Researcher: The target is a Streptomyces two-component response regulator of the OmpR family, possibly just one domain: MLVVGDLALDEENRRARRGGVWIRLTATEFELLRFLMRNPGRVLSKAQILDRVWNYDVSRRVNLVEIYISYVRRKIDTGGEPLIHTRRGAGYVFKPGESVIPAFRSPKADEGPDTD

The starting nanobody, numbered sequentially along its chain, is: QVQLQESGGGTVQPGGSLKLSCSAAPERGYVITEMGWFRQAPGQEREFVAGIAWAVDKAYYADSVKGRFTISRDNAMNAVYLQMNSVKAEDTAVYYCAAAVWFYRGGSLRRRIYWGQGTQVTVSS

This is the structural model for those sequences.
Amino acid sequence: MLVVGDLALDEENRRARRGGVWIRLTATEFELLRFLMRNPGRVLSKAQILDRVWNYDVSRRVNLVEIYISYVRRKIDTGGEPLIHTRRGAGYVFKPGESVIPAFRSPKADEGPDTD
Amino acid sequence: QVQLQESGGGTVQPGGSLKLSCSAAPERGYVITEMGWFRQAPGQEREFVAGIAWAVDKAYYADSVKGRFTISRDNAMNAVYLQMNSVKAEDTAVYYCAAAVWFYRGGSLRRRIYWGQGTQVTVSS
């Protein structure tokens, strides 16, 4: 189970829940969401997503990633803050890093017990 | 876990140059999103020097080093470099590499800053 705020992904049963509401995903939507959730804060290019999720040469299927990102957004962004963000010209990011550096936000951000 | 390895520290004359390196070895499931350098002189608090945010590929600098230091990263590896030019006595400090890292613990997403052991830079005549 991967949990980010009120979004939970059940990898074993291949389904998602947000805010206590279960969400049906197709196989492709599940794999896309899982790939995004396993790379939090990292910009994933359309090419990286295409290769990881569709596993074959789709160079002529221009909008496939954009289409499935749209499908997943509609299903998971139903009342909370959006979790999937577009980085124009670069790709997509799951759950934005809030510290666009200055001093990595706070010295207290690295206190130990928070890791459990 | 994430291990950070620093190198390149040493003694340099005022006005000289030095290059620091830091490489990260994250375990599976650990995602680095930012890396940078902090420094601490004796009797002083650790202060930010320079950093790079992966998502925007943008470098950030403390005012005290802007124009003299340049941070860069290796596109193929989790590594950052700090080119120190026109060094001054006030740059004498232990320099620490730092990385912001995301990972799942008990299913929940967590964020932590990992630190290197530090490398001494001494600016002296």
């Amino acid at each position: 189970m991967l949990v980010v705020g009120d979004l939970a992904l059940d990898e074993e049963n291949r389904r998602a829940r947000r805010g206590g509401v279960w969400i049906r995903l197709t196989a492709t939507e599940f794999e896309l969401l899982r790939f995004l959730m396993r790379n939090p804060g990292r910009v994933l290019s359309k090419a990286q997503i295409l290769d990881r999720v569709w596993n074959y040469d789709v160079s002529r299927r221009v909008n496939l990633v954009e289409i499935y990102i749209s499908y997943v957004r509609r299903k998971i962004d139903t009342g909370g803050e959006p979790l999937i963000h577009t980085r124009r010209g670069a790709g997509y990011v799951f759950k934005p890093g809030e510290s666009v550096i200055p001093a990595f936000r706070s010295p207290k951000a690295d206190e130990g017990p928070d890791t459990d | 876990q994430v291990q950070l390895q620093e190198s390149g520290g040493g003694t340099v004359q005022p006005g000289g140059s030095l290059k620091l390196s830091c490489s990260a070895a994250p375990e599976r499931g650990y995602v680095i999103t930012e890396m940078g350098w902090f420094r601490q002189a004796p009797g002083q608090e650790r202060e930010f020097v320079a950093g790079i945010a992966w998502a925007v590929d943008k470098a950030y600098y403390a005012d005290s080093v802007k124009g003299r230091f340049t941070i860069s990263r290796d596109n193929a590896m989790n590594a950052v470099y700090l080119q120190m030019n026109s060094v001054k006595a006030e740059d004498t400090a232990v320099y620490y590499c730092a990385a912001a890292v995301w990972f799942y613990r008990g299913g929940s997403l967590r964020r932590r800053i990992y630190w290197g052991q530090g490398t001494q830079v001494t600016v002296s005549s």

Modeller: All structures and binding outcomes here are computed predictions, not measurements.

Researcher: Does L109->Y, in the nanobody's CDR3, compromise binding relative to the starting design?

Modeller: Yes, predicted binding falls sharply. L109 makes a backbone hydrogen bond with target V3 and rests against target V4 and P40. With tyrosine, no reliable binding arrangement emerges. The ring may be too bulky for that spot.

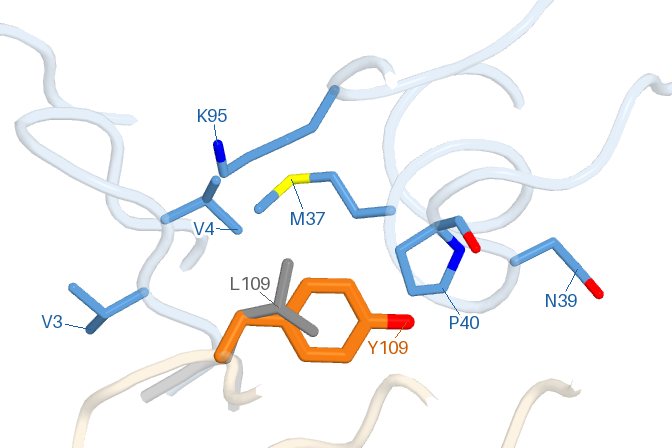
L109->Y overlaid on the parent's pose near target V3, V4 and P40, with the old side chain gray, the new one orange and target residues blue. The close-ups each come from a single predicted structure, whose polar contacts are dashed; the discussion ignores those that don't recur across predictions.

Researcher: Compare the I52->S candidate, in CDR2, with the parent: which binds more tightly?

Modeller: The candidate, by a wide predicted margin, so it becomes the parent. Both side chains only graze target I101, while binder F48 loses target A103 and binder R105 loses its salt bridge to target D116. These contacts don't explain the gain.

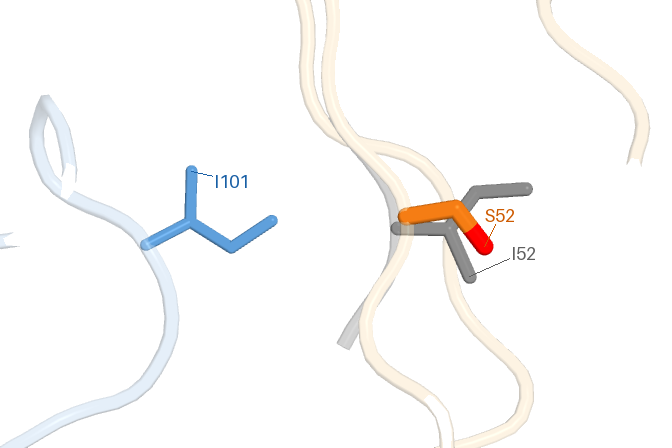
I52->S beside target I101.

Researcher: Would W54->D, also in CDR2, disrupt binding?

Modeller: Yes, severely, in the prediction. W54 lies against target R42, whereas aspartate just brushes target V43 and R87. Binder I32 also loses its backbone hydrogen bond to R42, although the salt bridge to target D116 returns. That arginine seems better served by a broad aromatic face than by a short acid.

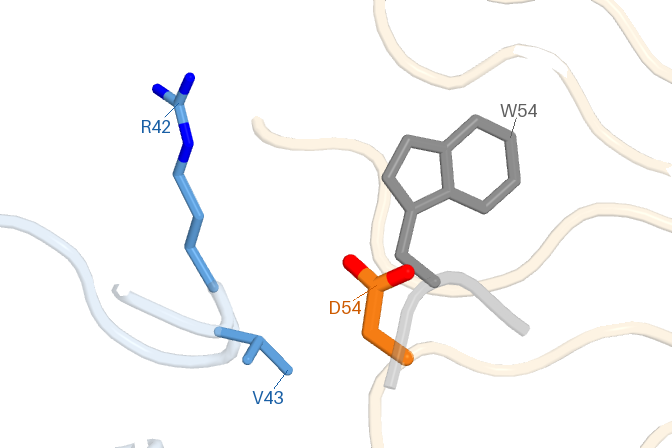
W54->D near target R42 and V43.

Researcher: Quick question: does I32->V + G36->M + G107->Q make the nanobody bind better?

Modeller: Yes, predicted binding goes up, and this is the new parent. In CDR1, V32 keeps the backbone hydrogen bond to target R42, and M36 nestles against target V100, I101 and F104, where glycine hardly reached F104. In CDR3, Q107 keeps the backbone bond to target V3 and adds contact with M1. The pose shifts too, and this candidate alone can't apportion the credit.

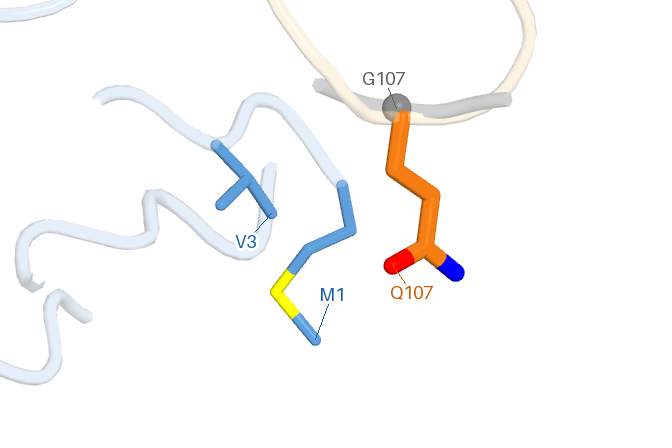
G107->Q beside target M1 and V3.

Researcher: Does T33->H + Y104->W + L109->Y compromise binding?

Modeller: Yes, the predicted loss is large, and no dependable pose is found. In the parent, CDR1's T33 touches target G41, while CDR3's Y104 covers target L2, V4 and M37 and hydrogen-bonds to the M37 backbone. L109->Y was very damaging by itself and could account for this, so the other edits can't be judged separately.

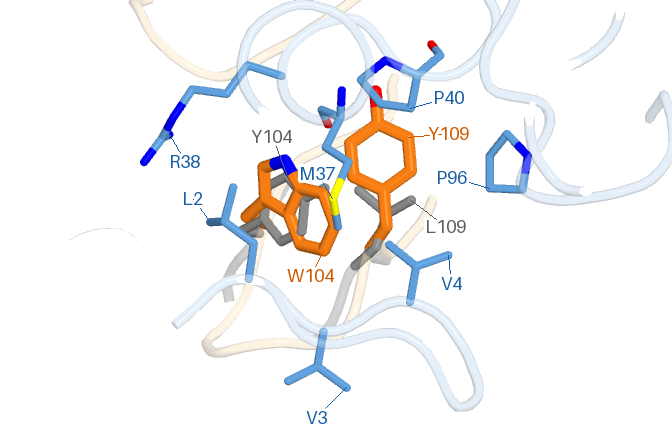
Y104->W + L109->Y overlaid on the parent's pose near target L2, V3, V4, M37 and P40.

Researcher: Which binds more tightly, the parent or a candidate with V56->W in CDR2?

Modeller: The parent is predicted to, by far. Valine only skims target R87. Tryptophan spreads along the target loop from K95 to S99 and hydrogen-bonds to the G97 backbone, but binder V32 and W54 lose hold of target R42, and binder V31 loses N39. The added surface apparently comes at the expense of more valuable contacts.

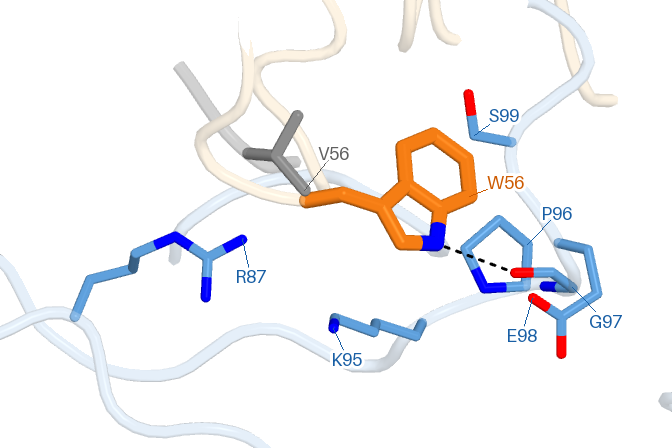
V56->W with target R87 and the K95 to S99 loop.

Researcher: Would L109->F disrupt binding?

Modeller: Yes, modelled binding is badly disrupted, with no trustworthy pose. Here leucine sits against target V4, P40 and P96, with its backbone bonded to V3. Phenylalanine fares like tyrosine without having the hydroxyl, which points to the rigid ring as the problem.

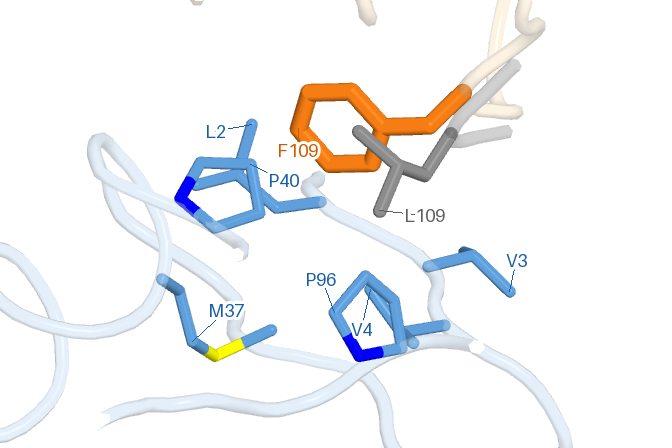
L109->F overlaid on the parent's pose near target V3, V4, P40 and P96.

Researcher: Does R112->K, in CDR3, improve binding?

Modeller: No, predicted binding stays about the same, and the parent stays. Arginine has a glancing contact with target D116, and lysine one with T115. Keeping the positive charge at such a peripheral position plausibly changes little.

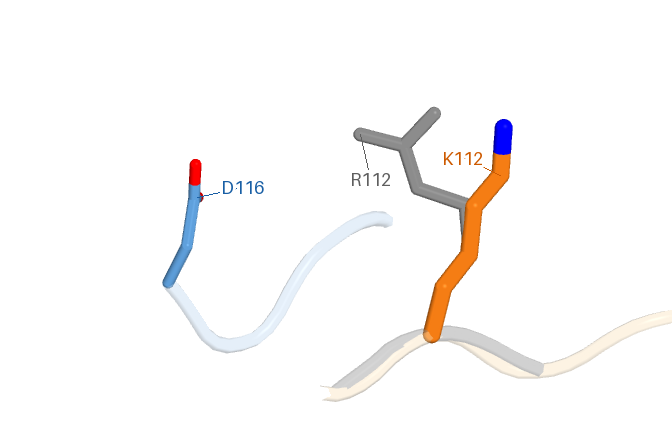
R112->K near target D116.

Researcher: Does D57->E, in CDR2, compromise binding?

Modeller: No, it roughly matches the parent in the prediction and isn't carried forward. Aspartate scarcely meets target R87, and the longer glutamate finds no lasting partner. Neither acid seems to contribute much.

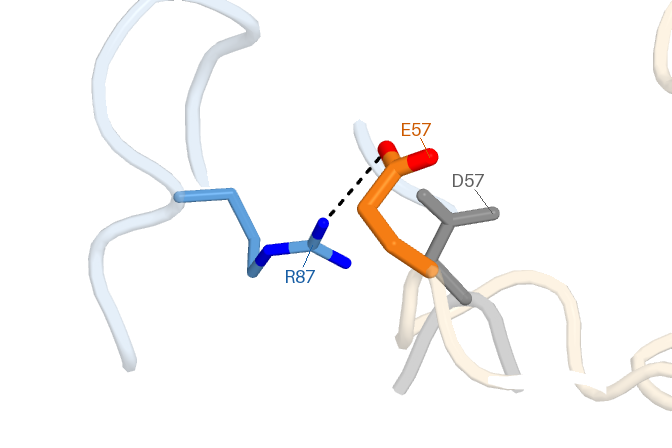
D57->E near target R87.

Researcher: Compare Y60->R, in CDR2, with the parent: which binds more tightly?

Modeller: The parent, according to the prediction. Y60 leans on target I101, P102 and R105. Arginine keeps the first two but loses R105, and framework residue F48 loses target F104 and R105. A ring probably suits this largely nonpolar helix better than a positive charge near the target's own arginine.

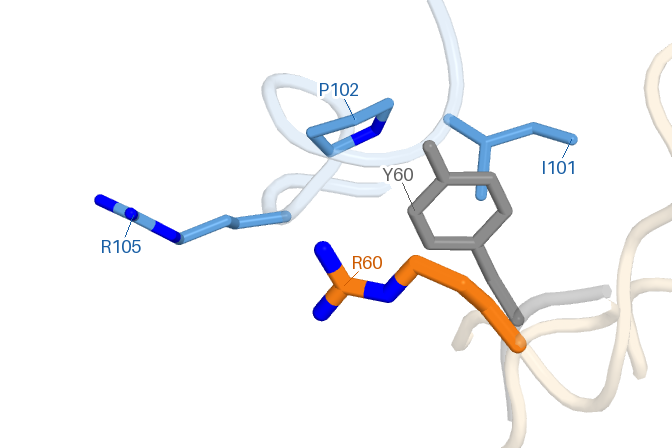
Y60->R beside target I101, P102 and R105.

Researcher: Would G51->T, in CDR2, disrupt binding?

Modeller: Yes, a large loss is predicted. Threonine presses on target I101, which glycine only grazed, and binder W115 gains target F104. However, binder E34 loses I101, and binder F48 loses F104 and R105. The branched side chain may take up room the target helix needs.

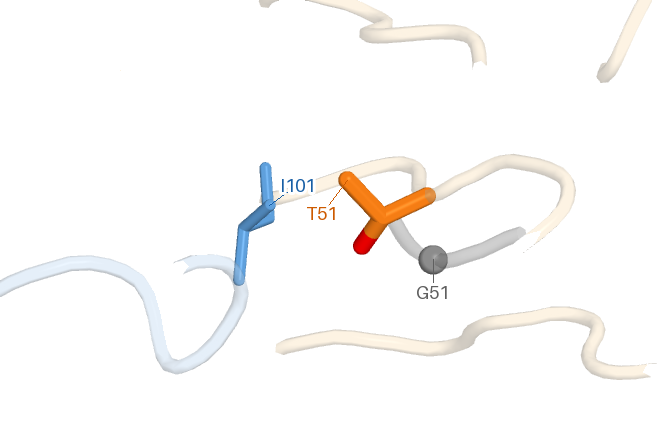
G51->T beside target I101.

Researcher: Does reverting with M36->G help binding?

Modeller: No, it is predicted to bind worse. Methionine's contacts with target V100, I101 and F104 shrink to a faint touch on F104. The pose shifts, and binder F48 loses target F104 and R105. This isolates M36 as a contributor to the parent, probably because its flexible, nonpolar chain fills space against the helix.

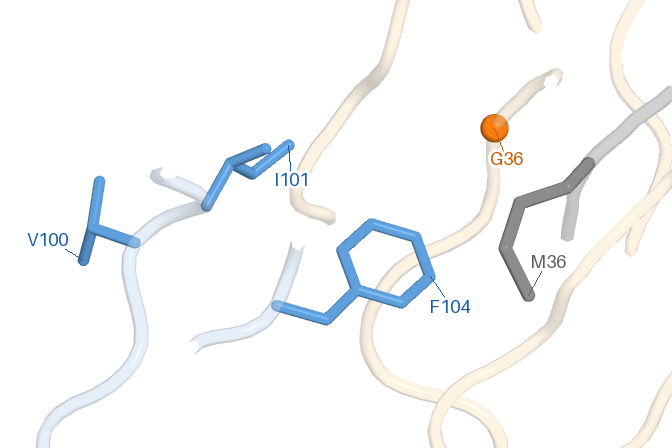
M36->G beside target V100, I101 and F104.

Researcher: Does the reversion S52->I compromise binding?

Modeller: Yes, heavily, in the prediction. Again, both residues hardly reach target I101. With isoleucine, binder V31 loses target N39, and framework residue N75 loses its backbone hydrogen bond to target R42. Serine is favored in both backgrounds, perhaps through an indirect effect on how CDR2 sits.

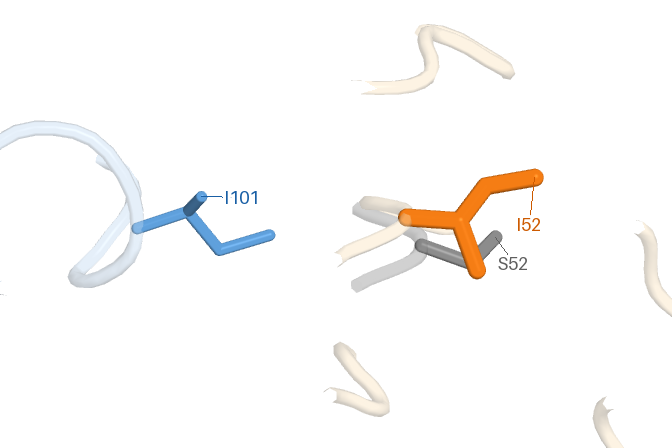
S52->I beside target I101.

Researcher: Which binds more tightly, the parent or the T33->S candidate?

Modeller: The candidate is predicted to, and it becomes the parent. Serine keeps threonine's contact with target G41, and binder A55 gains contact with target K95. Dropping a methyl group may let CDR1 settle more comfortably against the target loop, though the contacts don't establish that.

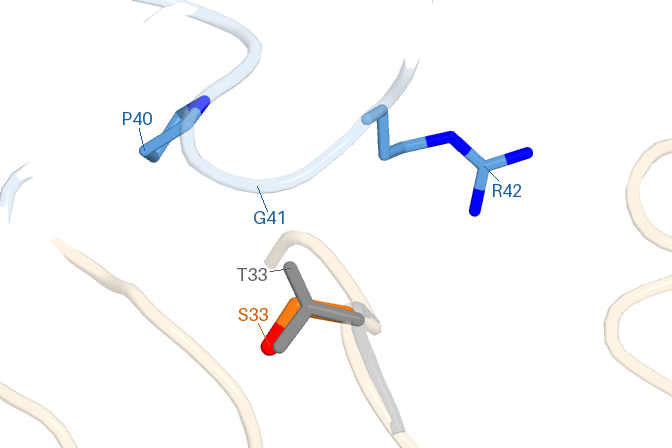
T33->S beside target P40, G41 and R42.

Researcher: Would V31->Y, in CDR1, disrupt binding?

Modeller: Yes, predicted binding drops steeply. Valine fits against target N39, P40 and R42. Tyrosine keeps P40 and R42 but trades N39 for R38, hydrogen-bonding to its backbone. Binder A55 and W102 gain contacts too, so the contacts don't readily explain the loss. A compact side chain may simply fit this loop better.

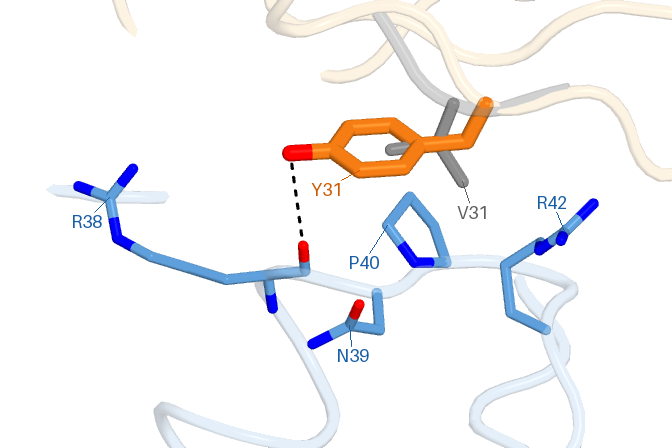
V31->Y beside target R38, N39, P40 and R42.

Researcher: Which design comes out best overall?

Modeller: The one carrying I32->V + T33->S + G36->M + I52->S + G107->Q. It is predicted to bind far better than the start, with a confidently modelled interface.

Its sequence is: QVQLQESGGGTVQPGGSLKLSCSAAPERGYVVSEMMWFRQAPGQEREFVAGSAWAVDKAYYADSVKGRFTISRDNAMNAVYLQMNSVKAEDTAVYYCAAAVWFYRGQSLRRRIYWGQGTQVTVSS

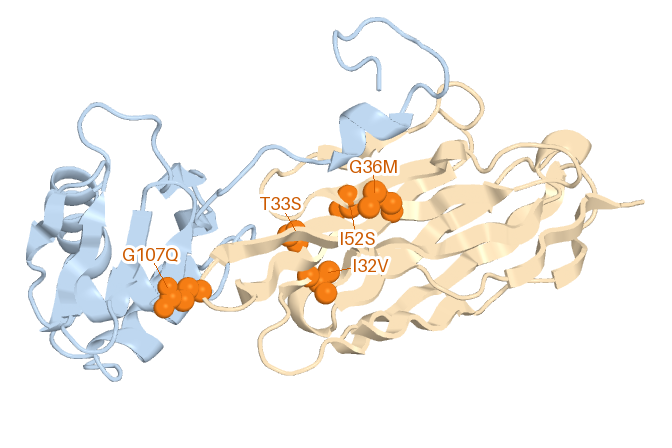
The final complex, with the target pale blue, the nanobody pale orange and side chains that differ from the start as orange spheres.

Researcher: What does this target want from a binder?

Modeller: The predictions favor holding three areas together. At the target's N-terminal strand, binder Q107 and L109 make backbone hydrogen bonds with V3, and binder Y104 covers L2, V4 and M37. Position 109 favors leucine over tyrosine or phenylalanine.

At the target's N39 to R42 loop, they favor compact side chains at binder V31 and S33 and the aromatic face of W54 against R42. That arginine also hydrogen-bonds with binder V32, N75 and N78.

Along the target's V100 to R105 helix, they favor nonpolar packing from binder M36, F38, F48 and Y60, with E34 hydrogen-bonding to target S99 and the V100 backbone. Binder positions 51 and 52 do best small, as glycine and serine.

The predictions disfavor replacing W54 or Y60 with the charged residues tried, and adding bulk at binder positions 31, 51, 56 or 109, even where it brings new contacts. Conservative swaps at the peripheral positions 57 and 112 make little predicted difference.